# Single swaps in a nanobody against small nuclear ribonucleoprotein G

The starting design was a 116-residue nanobody modelled against the β-strands of small nuclear ribonucleoprotein G from Amniota, one of the Sm proteins of the spliceosome.

Target sequence: MSKAHPPELKKFMDKKLSLKLNGGRHVQGILRGFDPFMNLVIDECVEMAPGGQQNNIGMVVIRGNSIIMLEALERV

Starting nanobody: QLQLVESGGGLVQAGGSMRLSCAASGTISGYLIGWHRQAPGKQRELVAKIFGEFTKYDDSVKGRFTISRDNTKNTVYLQMNSLKVEDTAVYYCAADELDDGEEKYWGQGTQVTVSS

Predicted complex (target, then binder):
């Protein structure tokens, strides 16, 4: 599923997600909240940098319009 | 640019209650909003955060403090119950704007003093 809309986001609450973002950015983290505009609170967020480096970012808001693809990394 | 103004601080006896308000100059929807505090001689520390229905609390305040929001008033609240002398600090409201976590907006702070 490349992009989910708000009713489907409830299924992903407290699940680890993989997010593909604009500009080729890739992050993983735990969904803690969302709003009607698909802005997401991601906890324990890690950015997967080119070359295999992983950067711990912590808790962040991911803007809905930056999300190209969203995938659950665990059973929903 | 979002502006934040804290209010509601003052003097309170230990065991008492106090409610802080953080009024924003614009829509707070889409921000991760938090309360932080700084006691004299200590580093600023997180107290609580809110985004939509999501809340997170520092362990030292769990069960005593409640963060909430009213989107129609662009205001975030911190209800503080069972106050302890150790809660004495300047309390700051902060908002994150970015999807990469770079920029925060801070209020000027409000003093909370808990007397024994």
């Amino acid at each position: 599923m490349s992009k989910a809309h708000p009713p489907e986001l409830k299924k992903f609450m407290d699940k680890k997600l993989s997010l593909k973002l604009n500009g080729g950015r890739h992050v993983q983290g735990i969904l803690r909240g969302f709003d009607p505009f698909m802005n997401l609170v991601i906890d324990e967020c890690v950015e997967m940098a080119p070359g295999g480096q992983q950067n711990n970012i912590g808790m962040v808001v991911i803007r809905g319009n930056s999300i190209i693809m969203l995938e659950a990394l665990e059973r929903v | 640019q979002l502006q934040l103004v804290e209010s509601g601080g003052g003097l309170v006896q230990a065991g008492g209650s106090m409610r802080l308000s953080c009024a924003a100059s614009g829509t707070i929807s889409g921000y991760l909003i938090g309360w932080h505090r700084q006691a004299p001689g200590k580093q600023r520390e997180l107290v609580a955060k809110i985004f939509g229905e999501f809340t997170k609390y520092d362990d030292s305040v769990k069960g005593r403090f409640t963060i909430s929001r009213d989107n129609t008033k662009n205001t975030v609240y911190l209800q503080m119950n069972s106050l302890k002398v150790e809660d004495t600090a300047v309390y700051y409201c902060a908002a994150d704007e970015l999807d990469d976590g770079e920029e925060k907006y801070w209020g000027q702070g409000t003093q909370v003093t808990v007397s024994s």

With each chain numbered sequentially, the nanobody's CDR2 loop laid F51 against target G33, F34, D35, N39, V41 and V61, and F54 against target R32, V41 and M59. Binder K56 formed a salt bridge with target D43 and, like L32 in CDR1, touched target M59. In CDR3, D99 shared a backbone hydrogen bond with target V61 and rested against I62 and R63.

All structures and binding effects described here were predicted by computation, not measured in a laboratory. Each round compared one swap in the nanobody with the parent, the best design up to that point.

## Round 1: G52->S

The CDR2 swap G52->S left computed binding about the same, and the parent was retained. Glycine had no stable contact with the target, and serine only grazed target F34 and D35, apparently too lightly to matter.

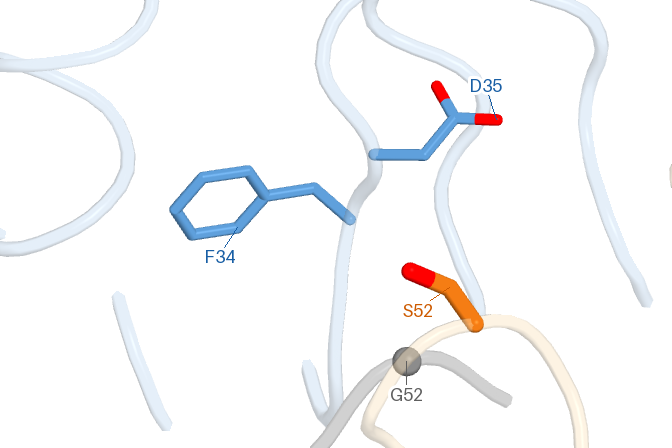
G52->S beside target F34 and D35, with the old residue in gray, the new one in orange and the target's residues in blue. Dashes in these pictures mark polar contacts in a single prediction; the discussion ignores those that don't recur across predictions.

## Round 2: E103->P

Predicted affinity was essentially unchanged by E103->P in CDR3, so the parent stayed. The glutamate had no lasting target contact, and the proline variant could not be placed reliably, leaving its contacts unknown.

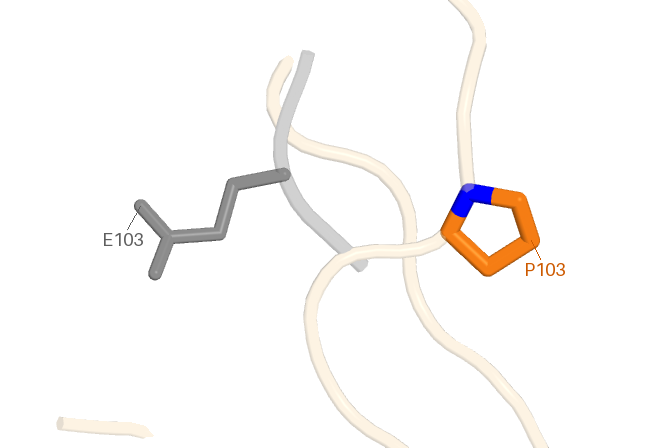
E103->P with the variant laid onto the parent's pose and no target residue close enough to draw.

## Round 3: F51->W

With F51->W, computed binding went down and the swap was dropped. Phenylalanine had fitted against target G33, F34, D35, N39, V41 and V61, whereas the variant had no dependable pose. The larger indole ring may have been too bulky for that surface.

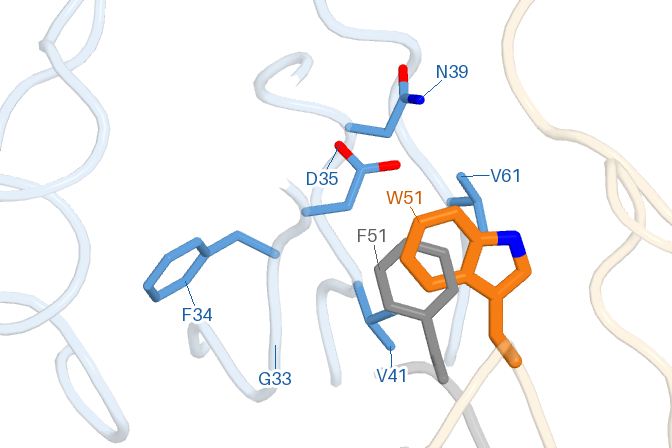
F51->W with target G33, F34, D35, N39, V41 and V61.

## Round 4: T55->I

T55->I made little difference to predicted affinity and was not kept. Although this CDR2 position lay between binder F54 and K56, neither threonine nor the more hydrophobic isoleucine engaged the target consistently.

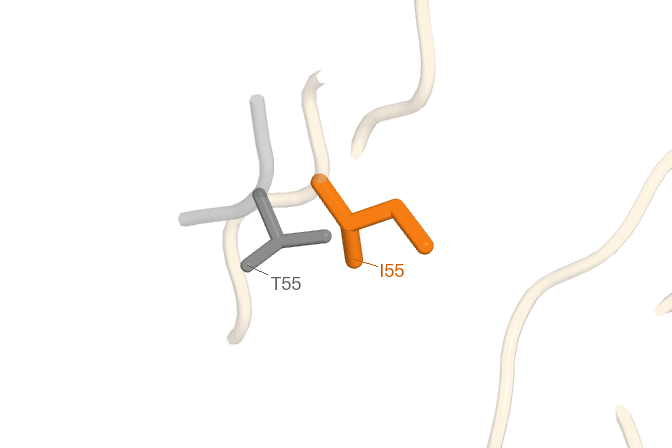
T55->I, with no target residue near enough to show.

## Round 5: G30->D

Computed binding went up sharply with G30->D in CDR1, and this variant became the parent. Glycine had only brushed target D35, N39 and R63, and aspartate made no persistent contact, so the contacts did not explain the gain. Aspartate may have restrained the loop or added a longer-range attraction to target R63.

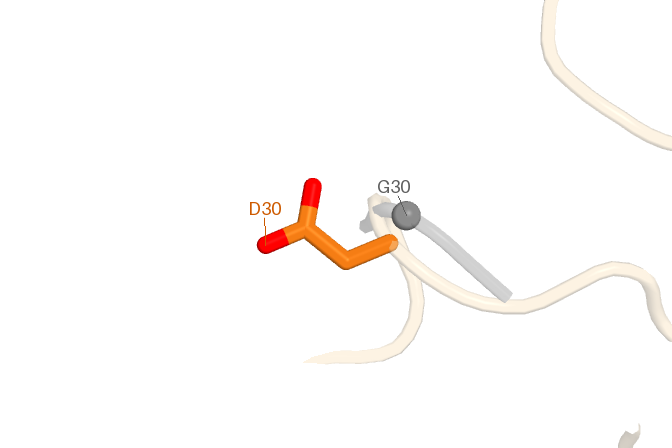
G30->D with the old binder laid onto the new pose and no target residue close enough to draw.

## Round 6: D99->Q

Predicted affinity was far lower after D99->Q, which was rejected. In the new parent, D99 lay against target R63 and made hydrogen bonds to R25, S66 and the backbones of V61 and R63. The glutamine variant had no reliable placement. Glutamine can form hydrogen bonds, but it is longer and uncharged, and probably could not reproduce this network.

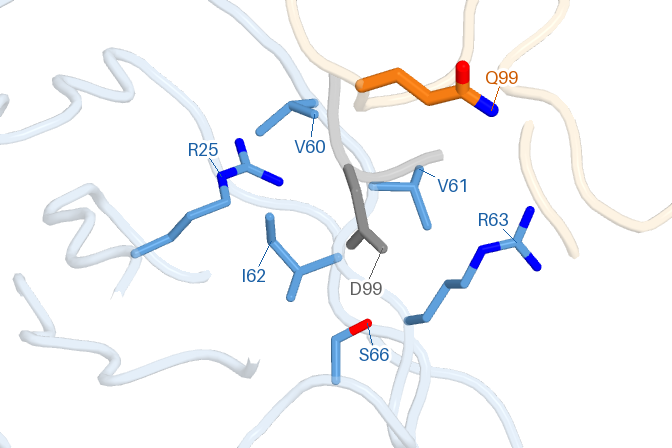
D99->Q, laid onto the parent's pose, with target R25, V60, V61, I62, R63 and S66.

## Round 7: F54->W

F54->W brought computed binding down, so phenylalanine stayed. Both rings touched target R32, V41 and M59, and the contacts alone gave no reason for the loss. Tryptophan reached no new partner and may have fitted the same patch less comfortably.

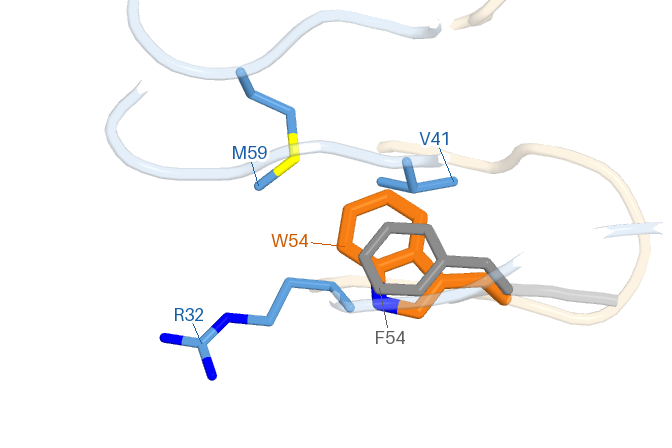
F54->W with target R32, V41 and M59.

## Round 8: E103->P

On the parent carrying D30, E103->P gave higher predicted affinity and was carried forward. Neither residue held a target contact, but the interface shifted elsewhere. Binder K49 gained contact with target M59, and binder K56 settled against target D43. Binder F54 traded target R32 for G33, while binder F51 lost target D35 and V41.

Proline restricts the backbone and may have favored a useful CDR3 shape. Since the same swap had been neutral in round 2, its benefit appeared to depend on D30.

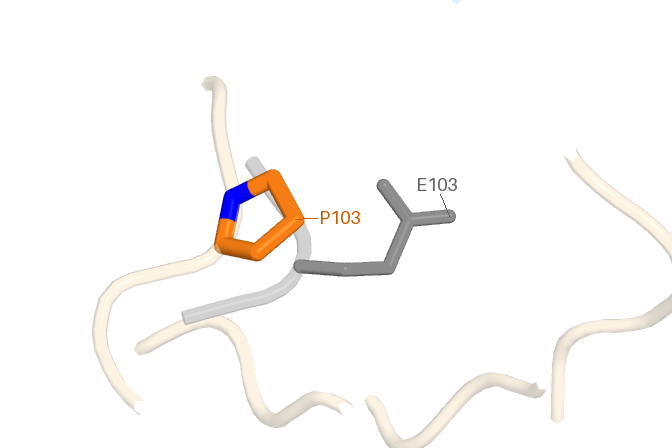
E103->P, with no target residue within drawing distance.

## Round 9: D99->I

Computed binding went down steeply with D99->I, and the parent stood. Aspartate had hydrogen-bonded to target R25, V61, R63 and S66, while the variant found no trustworthy pose. A branched hydrocarbon offers neither charge nor side-chain hydrogen bonds, which likely made it a poor match for this polar site.

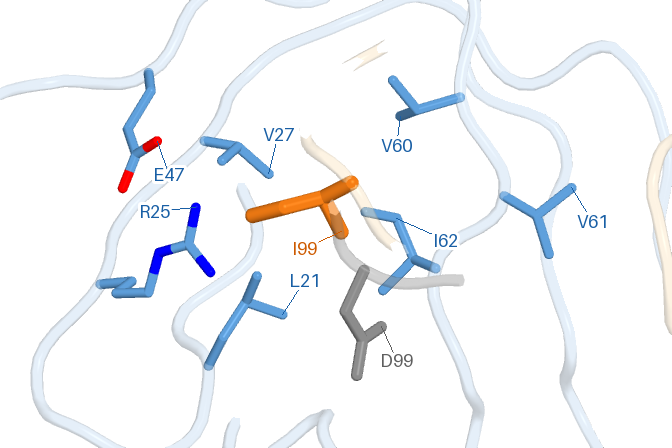
D99->I with target L21, R25, V27, E47, V60, V61 and I62.

## Round 10: F51->L

F51->L gave much lower predicted affinity and was discarded. The parent's ring now rested on target N39 and V61, and with leucine the binding arrangement became uncertain. Hydrophobicity alone seemed insufficient, perhaps because leucine lacks a broad, flat face.

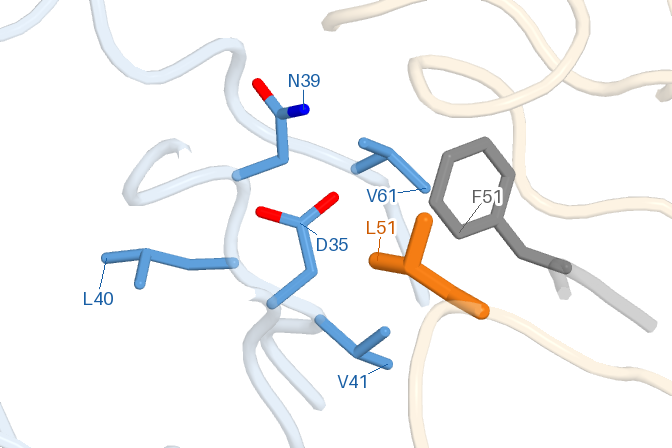
F51->L with target D35, N39, L40, V41 and V61.

## Round 11: L98->E

After L98->E in CDR3, computed binding went down, and leucine was retained. Leucine had sat against target V61 and R63, whereas glutamate held no contact despite the nearby positive charge. Neighboring binder D99 also lost its hydrogen bonds to the backbones of target V61 and R63, along with its packing against R63.

A new backbone hydrogen bond between binder D30 and target R63 did not compensate, nor did restored contacts of binder F51 with target V41 and binder F54 with target R32. Leucine probably helped seat this stretch of CDR3.

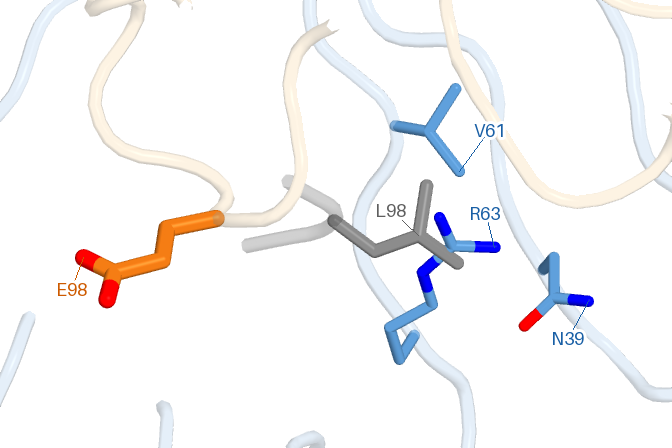
L98->E with target N39, V61 and R63.

## Round 12: D96->T

Predicted affinity was higher with D96->T, which joined D30 and P103 in the parent. Neither residue at this CDR3 position touched the target consistently, so direct contacts did not account for the result. Removing a charge or adding a β-branched side chain may have adjusted the loop.

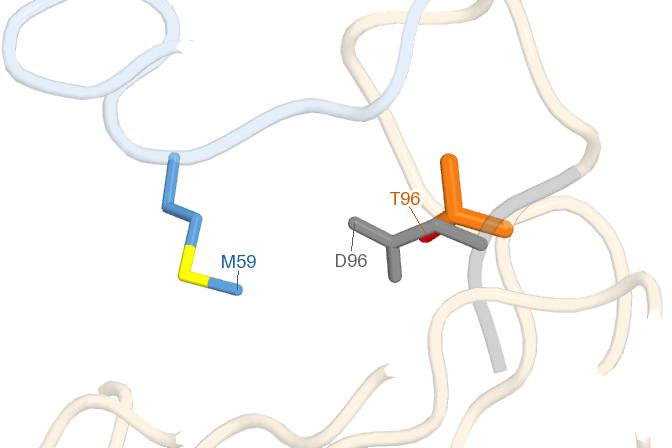
D96->T with target M59.

## Round 13: D99->F

D99->F sent computed binding far down and was not adopted. In this parent, aspartate made a salt bridge with target R63 in addition to its hydrogen bonds. The phenylalanine variant could not be positioned with confidence. Together with glutamine and isoleucine, it suggested that the site favored a short, acidic side chain.

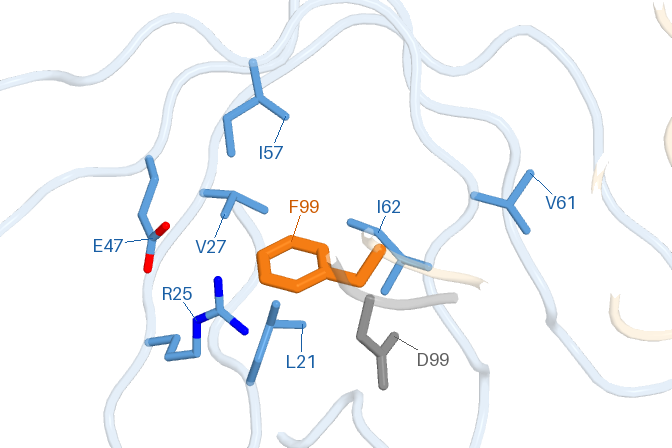
D99->F with target L21, R25, V27, E47, I57, V61 and I62.

## Round 14: F54->Y

Predicted affinity held about level with F54->Y, leaving the parent in place. Tyrosine preserved the contacts with target G33 and V41 and added one with R32, to no clear benefit. The site seemed to accept a hydroxyl on the ring more readily than tryptophan's fused rings.

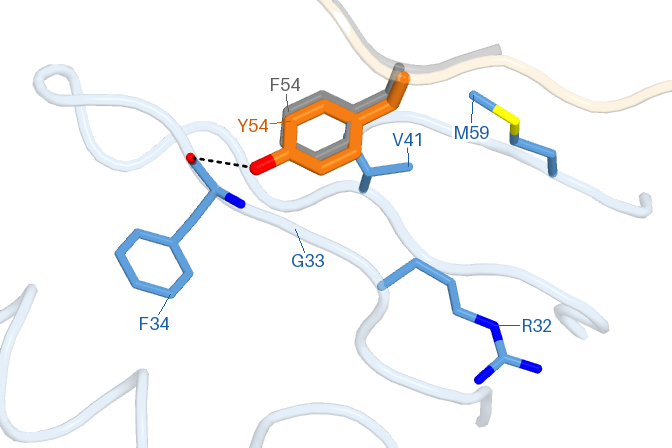
F54->Y with target R32, G33, F34, V41 and M59.

## Round 15: F51->T

With F51->T, predicted affinity was far lower, and phenylalanine was kept. The ring had covered target N39 and V61, but no reliable pose emerged for the variant. Small, polar threonine presumably could not fill the same space.

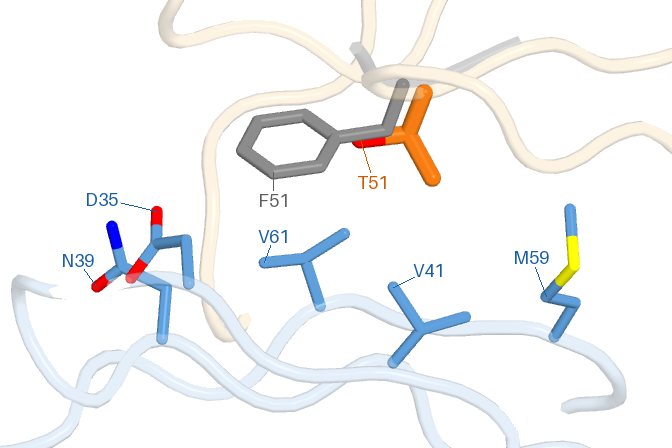
F51->T with target D35, N39, V41, M59 and V61.

## Round 16: L98->Y

Computed binding went down with L98->Y, and the swap was set aside. Tyrosine kept leucine's contacts with target V61 and R63, and also touched and hydrogen-bonded to N39. Elsewhere, binder F54 gained target M59, but binder L32 lost target M59 and V60, and binder K49 lost its hydrogen bond to the M59 backbone. The larger side chain may have won local contacts by shifting the nanobody at the expense of others.

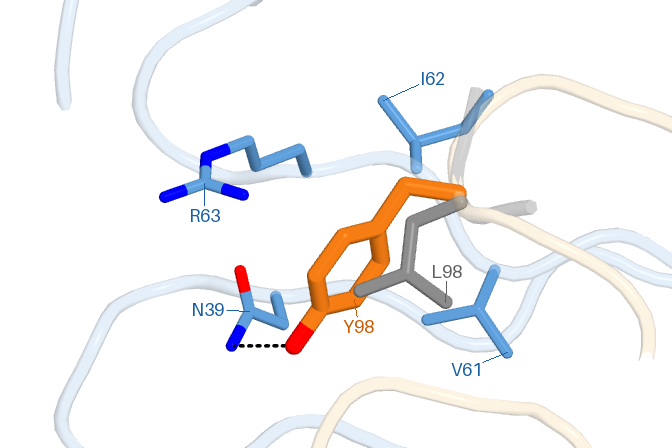
L98->Y with target N39, V61, I62 and R63.

## The final design: G30->D, D96->T and E103->P

The best design carried G30->D, D96->T and E103->P. Its predicted affinity was far higher than that of the start, and its interface was modelled with confidence.

Final nanobody: QLQLVESGGGLVQAGGSMRLSCAASGTISDYLIGWHRQAPGKQRELVAKIFGEFTKYDDSVKGRFTISRDNTKNTVYLQMNSLKVEDTAVYYCAATELDDGEPKYWGQGTQVTVSS

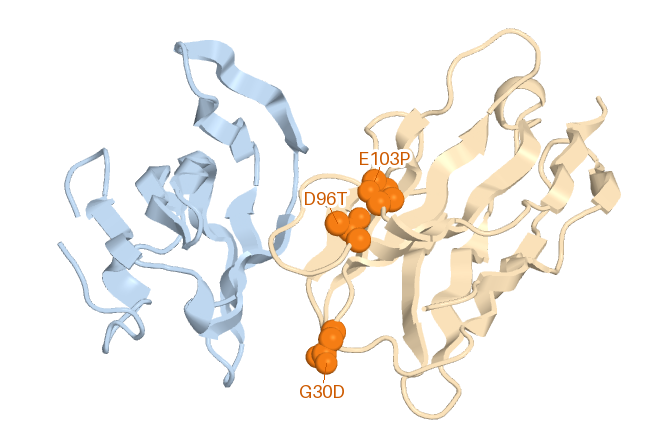
The whole final complex, with the target in pale blue, the binder in pale orange and the side chains that differ from the start as orange spheres.

## What the predictions favored

The predictions favored aspartate at binder position 99, bonded to target R25, V61, R63 and S66, and phenylalanine at 51, against target N39 and V61. Leucine suited binder position 98 beside target V61 and R63, and either phenylalanine or tyrosine suited 54 over target G33 and V41. The remaining contacts were not tested by swaps: binder L32 lay along target M59 to V61, binder K49 hydrogen-bonded to the M59 backbone, and binder K56 paired with target D43.

The gains in computed binding all came from binder residues without stable target contacts: aspartate at 30, then proline at 103 and threonine at 96, possibly acting through loop shape or charge. The predictions argued for keeping these while avoiding neutral, larger replacements for D99, tryptophan at 51 or 54, smaller nonaromatic residues at 51, and an acidic or bulky aromatic side chain at 98.